Mutating a minibinder against an actinomycete CAP domain

The target was a CAP domain-containing protein from Actinomycetes.

Target sequence, possibly a single domain: MEDEVTRLTNEQRRNAGCGDVGTDERLRTAARNHSQDMATHDYFSHTGRDGSSPSDRMRAAGYPNPAGENIAYGYRSPADVMDGWMNSDGHRRNLLNCAHQTIGVGLAFDGNGRPYWTQVFGR

Starting binder sequence: EEEEDGEYELEVVLEEDGKEESYIIIAKLVNGEIERAITDDEDLPVVSIEEINKRIRRKRKIK

In silico complex, binder last:
Amino acid sequence: MEDEVTRLTNEQRRNAGCGDVGTDERLRTAARNHSQDMATHDYFSHTGRDGSSPSDRMRAAGYPNPAGENIAYGYRSPADVMDGWMNSDGHRRNLLNCAHQTIGVGLAFDGNGRPYWTQVFGR
Amino acid sequence: EEEEDGEYELEVVLEEDGKEESYIIIAKLVNGEIERAITDDEDLPVVSIEEINKRIRRKRKIK
């Protein structure tokens, strides 16, 4: 599911005239950890429970040039979450920023099977 | 009338230290409850979907 979000992201970027982003494993780690933290601790926020920003988490994972983050709750498929983000100006701007070069996607489920998504970008 | 299920822009008001702050959440509501949500508001505090749902001040359908 995570890799399909990356594939759909690149499809949208190509349609907009941008280059592809490539998965960076450090960004994948940052995204997975945040999704798991939200799911485990029952919260929905760009701010981590430790007070960390998206940039803080990407740097803590070893990535030096953080750029953006999209999060989502409750979307059950890659196509659904991409549609949700593309229909929001701020989230679409993250997806279609041609300067982004790297991506990490993380999905986690809470104890009731509800999904939490984190998508992060780097330069 | 009872509100329709659908996609809404939500204004959510949360209290911290006696101050109210508002935040924007884009959500699908089903029977008045958040079924799915996204937010780009980095100032949103650490808060559950359940608490967000309780604190909706205003809704605007965006479909």

All structures and binding effects here were computed, not measured, and may be mistaken.

The first trial made R36P+I38V in the binder's third strand. Arg36 lay against target Gly74 and Tyr75, and Ile38 against target Ala72, Tyr75, Trp85 and His91. The result was a large predicted loss relative to the starting parent sequence, with no reliable binding pose. Proline may have distorted the strand, or valine underfilled an aromatic pocket.

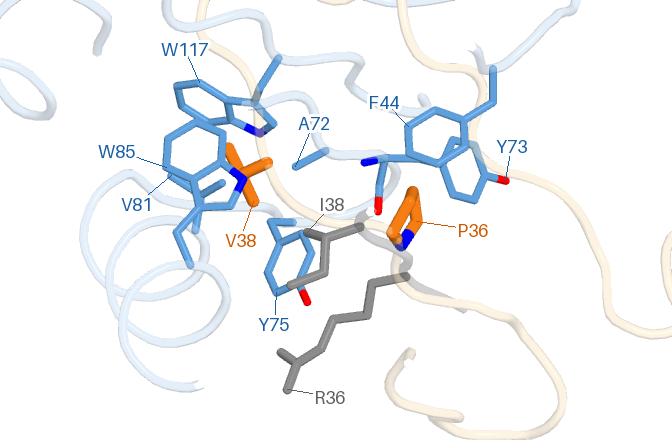
R36P+I38V overlaid on the parent pose near target Tyr75 and Trp85, with old side chains gray, new ones orange and target residues blue. Here and below, any dashes link polar atoms that lie close in one sampled model; the text goes by what most predictions agree on, which may be fewer bonds.

Trial 2 tested T39Y+I49V. Binder loop residue Thr39 touched target Phe44 and Ile71, and its backbone hydrogen-bonded to target His46 and His91. Ile49, in the binder's helix, met target Phe44 and Tyr73. The variant was far less likely to bind, by the model, and could not be placed confidently. Tyrosine may have crowded the loop, or valine loosened the helix contact.

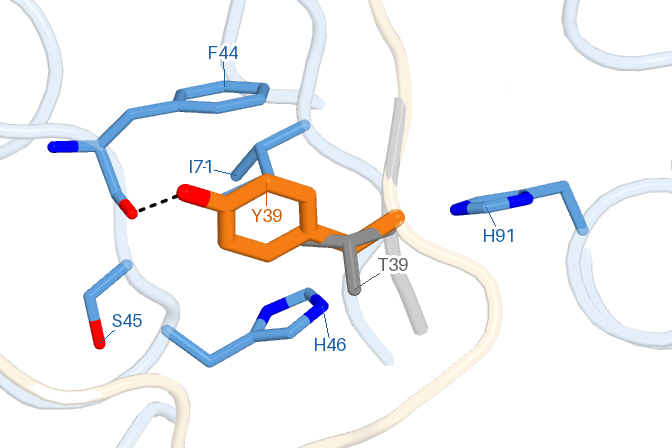
T39Y beside target Phe44, His46, Ile71 and His91.

In trial 3, I34V+T39Q changed the same threonine along with strand residue Ile34, which rested on target Tyr73. A large predicted loss followed. No dependable pose emerged, so the longer glutamine and the shorter valine both remained possible causes.

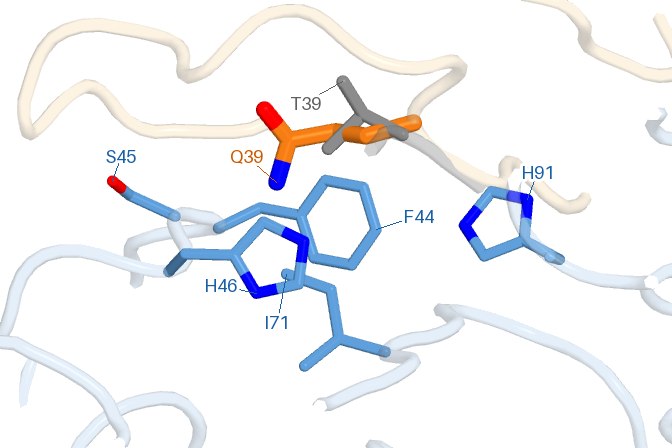
T39Q among target Phe44, His46, Ile71 and His91.

Trial 4, I38E+D41L, replaced the binder's pocket isoleucine and a loop aspartate that grazed target His46. The pair was predicted to destabilize the complex severely, and its geometry became uncertain. Burying a carboxylate among aromatic rings was plausibly costly, since the charge must shed its water.

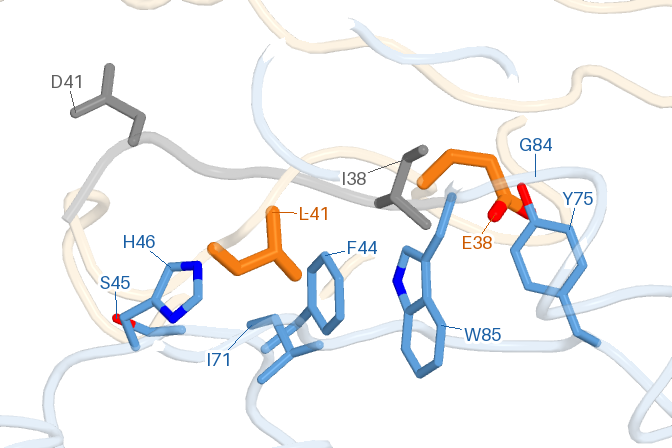
I38E+D41L overlaid on the parent pose near target His46, Tyr75 and Trp85.

Trial 5 introduced L44F+I52K. The backbone of binder Leu44 hydrogen-bonded to target Ser45, while helix residue Ile52 brushed target Phe44. Modelled binding became much less likely, with no clear placement. Either a bulkier loop residue or a charge near the target's phenyl ring could have been responsible.

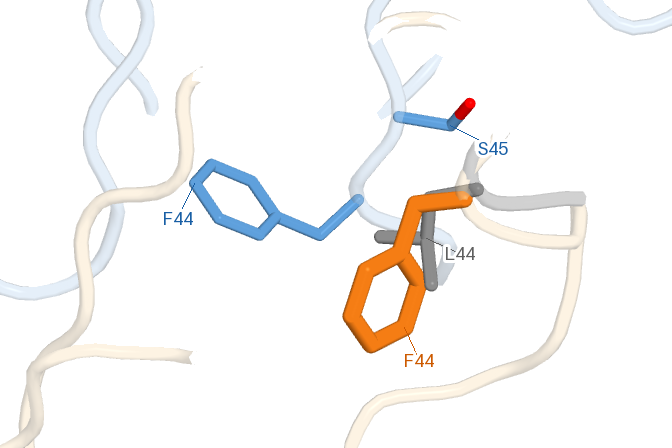
Binder L44F beside target Phe44 and Ser45.

Trial 6 combined K28R+V46P. Binder Lys28, in the second strand, had no lasting target contact, whereas loop residue Val46 lay against target Tyr43, Thr47 and Arg49. This gave a predicted gain and became the parent sequence. Pro46 kept the Tyr43 and Thr47 contacts but not Arg49, and Arg28 stayed off the interface. Proline may have stiffened the loop in its bound shape, though neither mutation was tested alone.

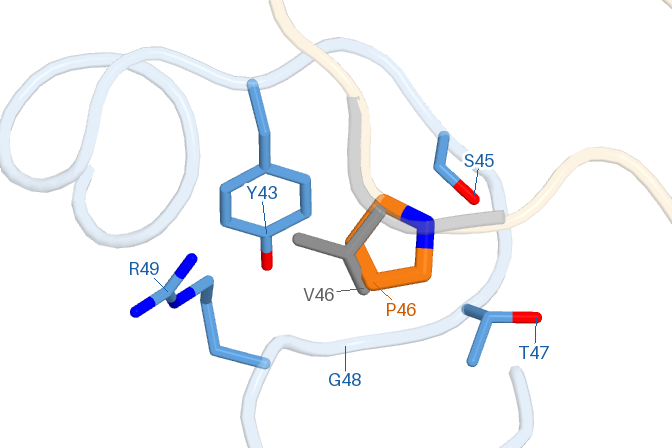
V46P beside target Tyr43, Thr47 and Arg49.

In trial 7, R36F+T39W put aromatic rings at the binder positions facing target Tyr75 and Ile71, respectively. The predicted loss was large, and no trustworthy pose remained. Tryptophan may have been too big for the threonine site, although removing the arginine could also have mattered.

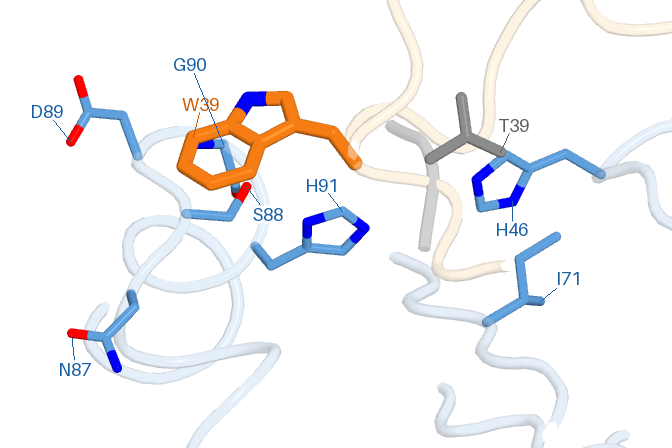
T39W overlaid on the parent pose near target His46, Ile71 and His91.

Trial 8, D17N+N31G, altered two binder loop residues without persistent target contacts. Predicted binding was essentially unchanged, and the parent sequence was retained. The new residues likewise made no steady contact, consistent with tolerant positions.

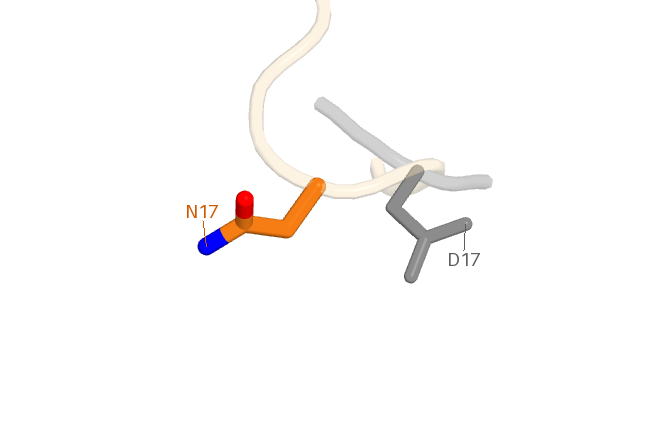
D17N, with no target residue close enough to draw.

Trial 9 made E35V+D41L. Binder strand residue Glu35 only skimmed target Tyr73 and Gly74, as Asp41 did target His46. The complex was predicted to be greatly destabilized. Both replacements stayed marginal, but target Tyr73 now packed against binder Ala37 instead of Ile34. The strand may have shifted, or the two lost charges may have mattered.

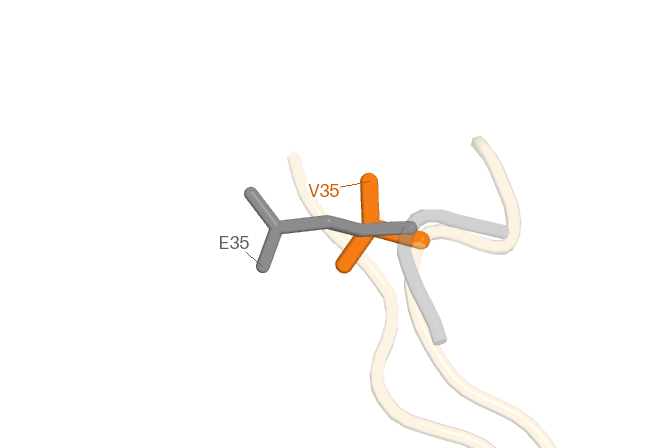
E35V, with no target residue in drawing range.

Trial 10, I24K+I25V, changed neighbors in the binder's second strand, neither in steady contact with the target. The variant was more likely to bind, by the model, and became the parent sequence. Both positions remained outside the interface, so contacts did not explain the gain.

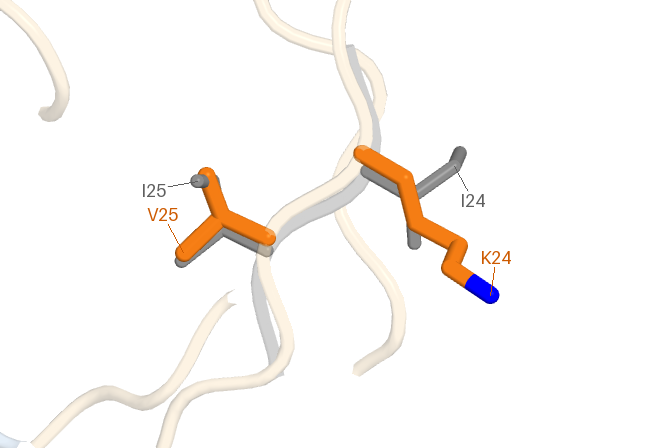
I24K+I25V, with no target residue near enough to show.

Trial 11 applied E3D+E15I to an early loop and the first strand of the binder, also off the interface. The mutations were predicted to stabilize the complex and were carried forward. Neither engaged the target, and binder Glu42 lost its backbone hydrogen bond to target Thr47. Isoleucine's preference for strands might have helped the fold, but the contacts offered no explanation.

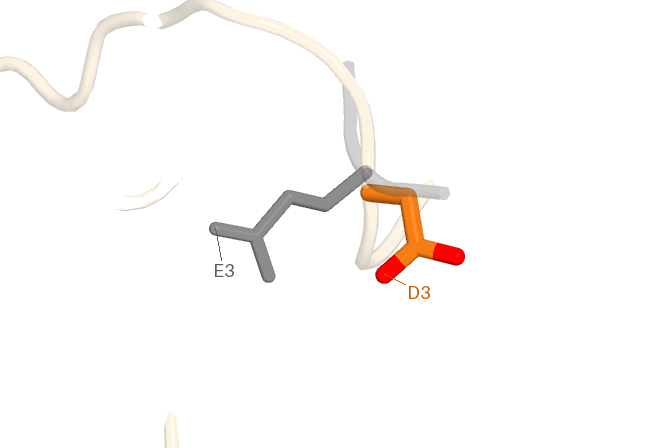
E3D, with no target residue close enough to appear.

Trial 12 tested P45E+V47L in the binder loop preceding the helix. Pro45 lightly touched target Phe44 and Ser45, and Val47 shared a backbone hydrogen bond with that phenylalanine. A large predicted loss resulted. Leu47 kept the bond, Glu45 grazed only Ser45, and binder Glu42 regained its bond to target Thr47. With so much preserved, altered loop shape or flexibility was a possible cause.

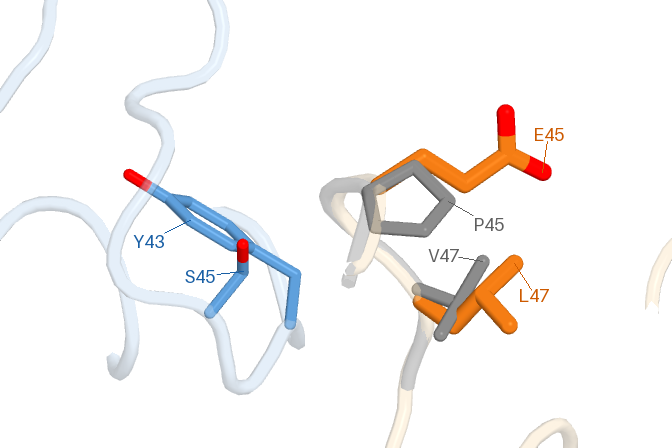
P45E+V47L near target Tyr43 and Ser45.

In trial 13, L44F+I49V revisited the binder leucine bonded to target Ser45 and the isoleucine resting on target Phe44 and Tyr73. By the model, binding became far less likely. Both positions kept their partners and binder Glu42 gained contacts with target Thr47 and Pro54, but binder Ala37 parted from target Phe44. Packing around that ring may have loosened.

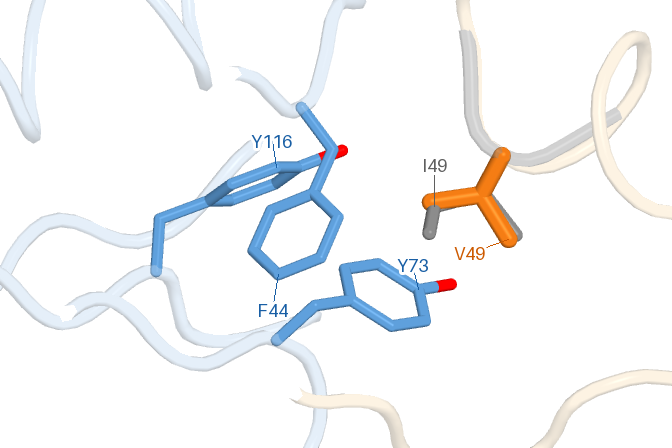
I49V facing target Phe44, Tyr73 and Tyr116.

Trial 14 made R36Y+I52L. Binder Arg36 lay along target Gly74 and Tyr75, and Ile52 by now sat against target Phe44. The pair brought a large predicted loss and no credible pose. Like proline and phenylalanine, tyrosine may have been a poor substitute for the flexible arginine, though the helix mutation could have contributed.

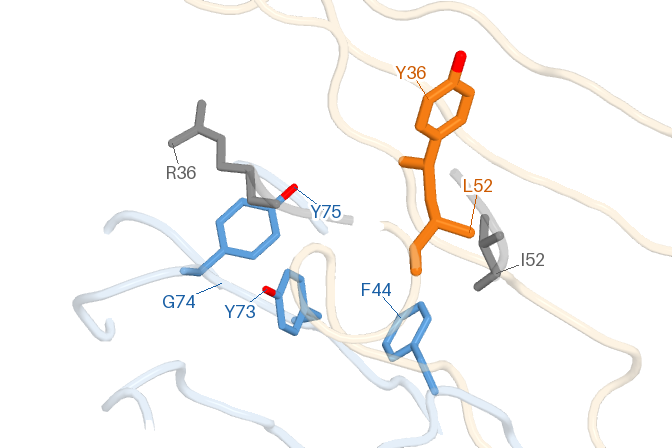
R36Y+I52L overlaid on the parent pose near target Phe44, Gly74 and Tyr75.

Trial 15, T39V+E42R, removed the hydroxyl of binder Thr39, beside target Phe44 and Ile71, and reversed the charge of Glu42, which touched target His46. It was predicted to destabilize the complex greatly. Val39 kept target Phe44 and His91 but lost Ile71 and the His46 bond, and Arg42 disengaged. Binder Asp40 and Asp43 formed new hydrogen bonds, while Ala37, Asp40 and Ile52 lost packing. The loop apparently settled into a poorer fit.

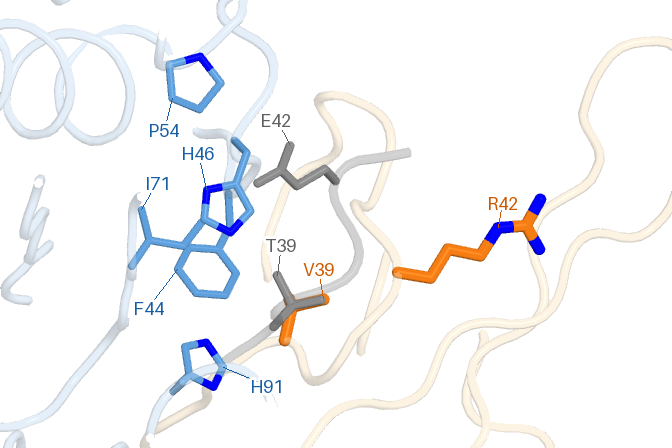
T39V+E42R near target Phe44, His46, Ile71 and His91.

Trial 16 introduced A37E+D40E. Binder Ala37 touched target Phe44 and paired backbone to backbone with target Tyr73, while Asp40 leaned on target His91. The model made binding much less likely and left the pose unresolved. A long, charged side chain probably fitted badly where the two strands met.

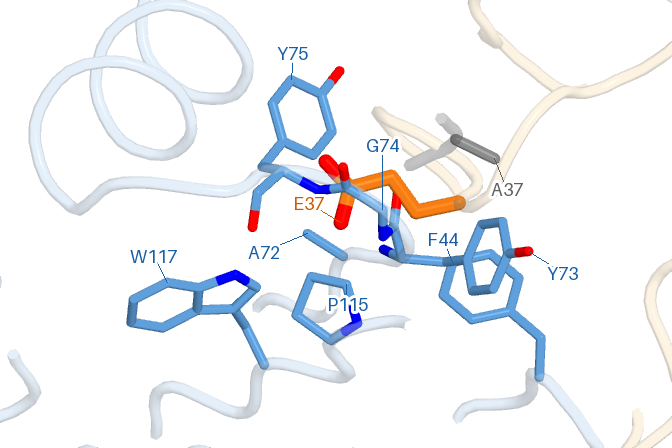
A37E overlaid on the parent pose near target Phe44, Tyr73 and Trp117.

In trial 17, I34V+S48M shortened the binder isoleucine on target Tyr73 and enlarged a loop serine touching target Asp42. The outcome was a large predicted loss, without a reliable placement. Reduced cover of the tyrosine, or a greasy methionine beside a carboxylate, might have accounted for it.

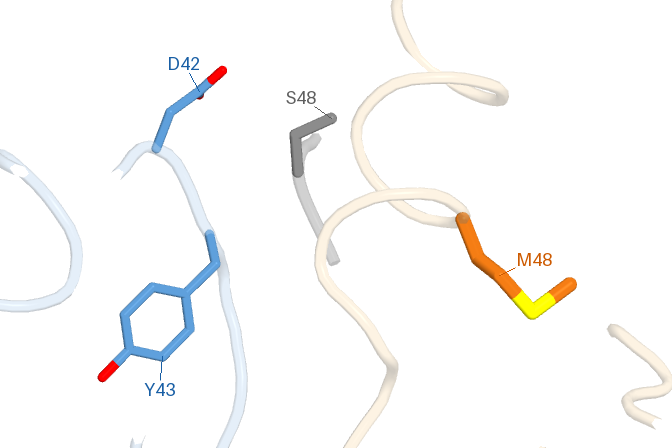
S48M overlaid on the parent pose near target Asp42 and Tyr43.

Trial 18 tested I49L+K63Y. Binder Ile49 contacted target Phe44 and Tyr73, and the terminal Lys63 scarcely reached target Asn87. There was a predicted loss, though a less severe one. Both replacements kept those contacts, and binder Glu42 regained its bond to target Thr47. Leucine's different branching may have matched the rings less well.

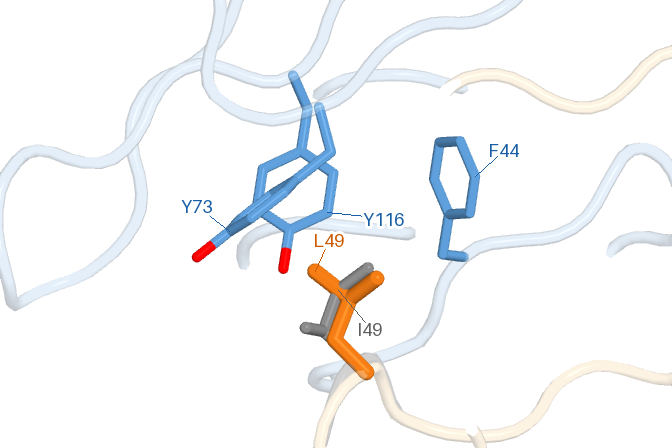
I49L facing target Phe44, Tyr73 and Tyr116.

Trial 19, T39W+I49L, changed two binder residues that both touched target Phe44. The complex was predicted to be strongly destabilized, and the binder had no well-defined pose. Because Leu49 had allowed a pose in the preceding trial, the bulky tryptophan was the likelier cause.

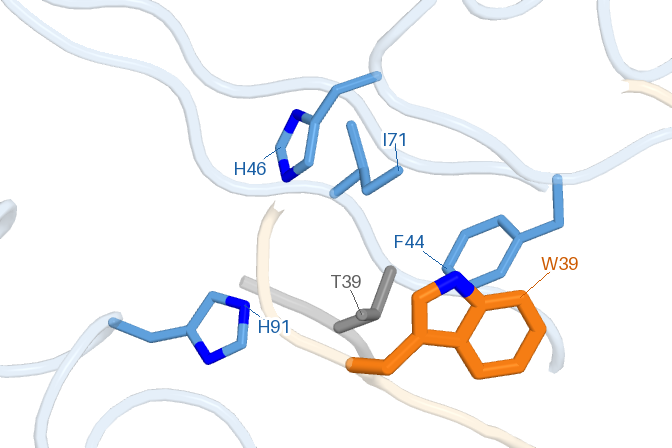
T39W among target Phe44, His46, Ile71 and His91.

The best design came from trial 11 and carried E3D+E15I+I24K+I25V+K28R+V46P. By the model, it was far more likely to bind than the start, and its interface was confidently predicted. Of the new residues only Pro46 lay at that interface, touching target Tyr43, Thr47 and, in this structure, Arg49.

Final binder sequence: EEDEDGEYELEVVLIEDGKEESYKVIARLVNGEIERAITDDEDLPPVSIEEINKRIRRKRKIK

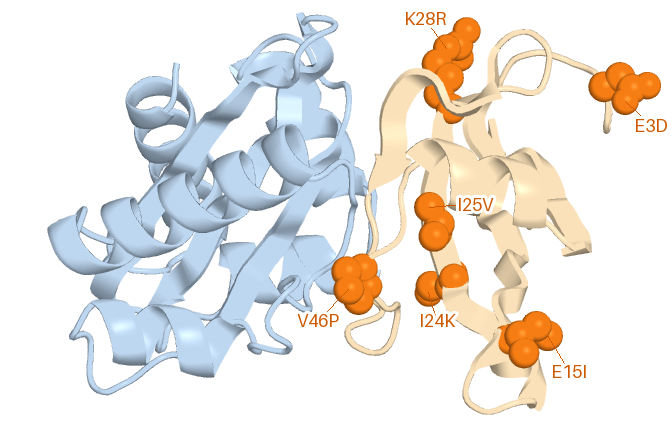
The final complex, with the target pale blue, the binder pale orange and the mutated side chains as orange spheres.

The predictions favored a binder that hydrogen-bonded through its backbone to target Phe44, Ser45, His46, Tyr73 and His91 and fitted closely around the aromatic rings. On the binder, that meant isoleucines at 34, 38, 49 and 52, a flexible arginine at 36, a small alanine at 37 and a compact threonine at 39, with Leu44, Pro46, Val47 and a small polar Ser48 along the loop. Since mutations came in pairs, each preference remained an inference, and the gains came largely with changes outside the interface. The predictions disfavored bulk at 39, charge at 37 or 38, rings at 36, removal of the acidic residues at 35, 41 and 42, and even conservative replacement of the interface isoleucines.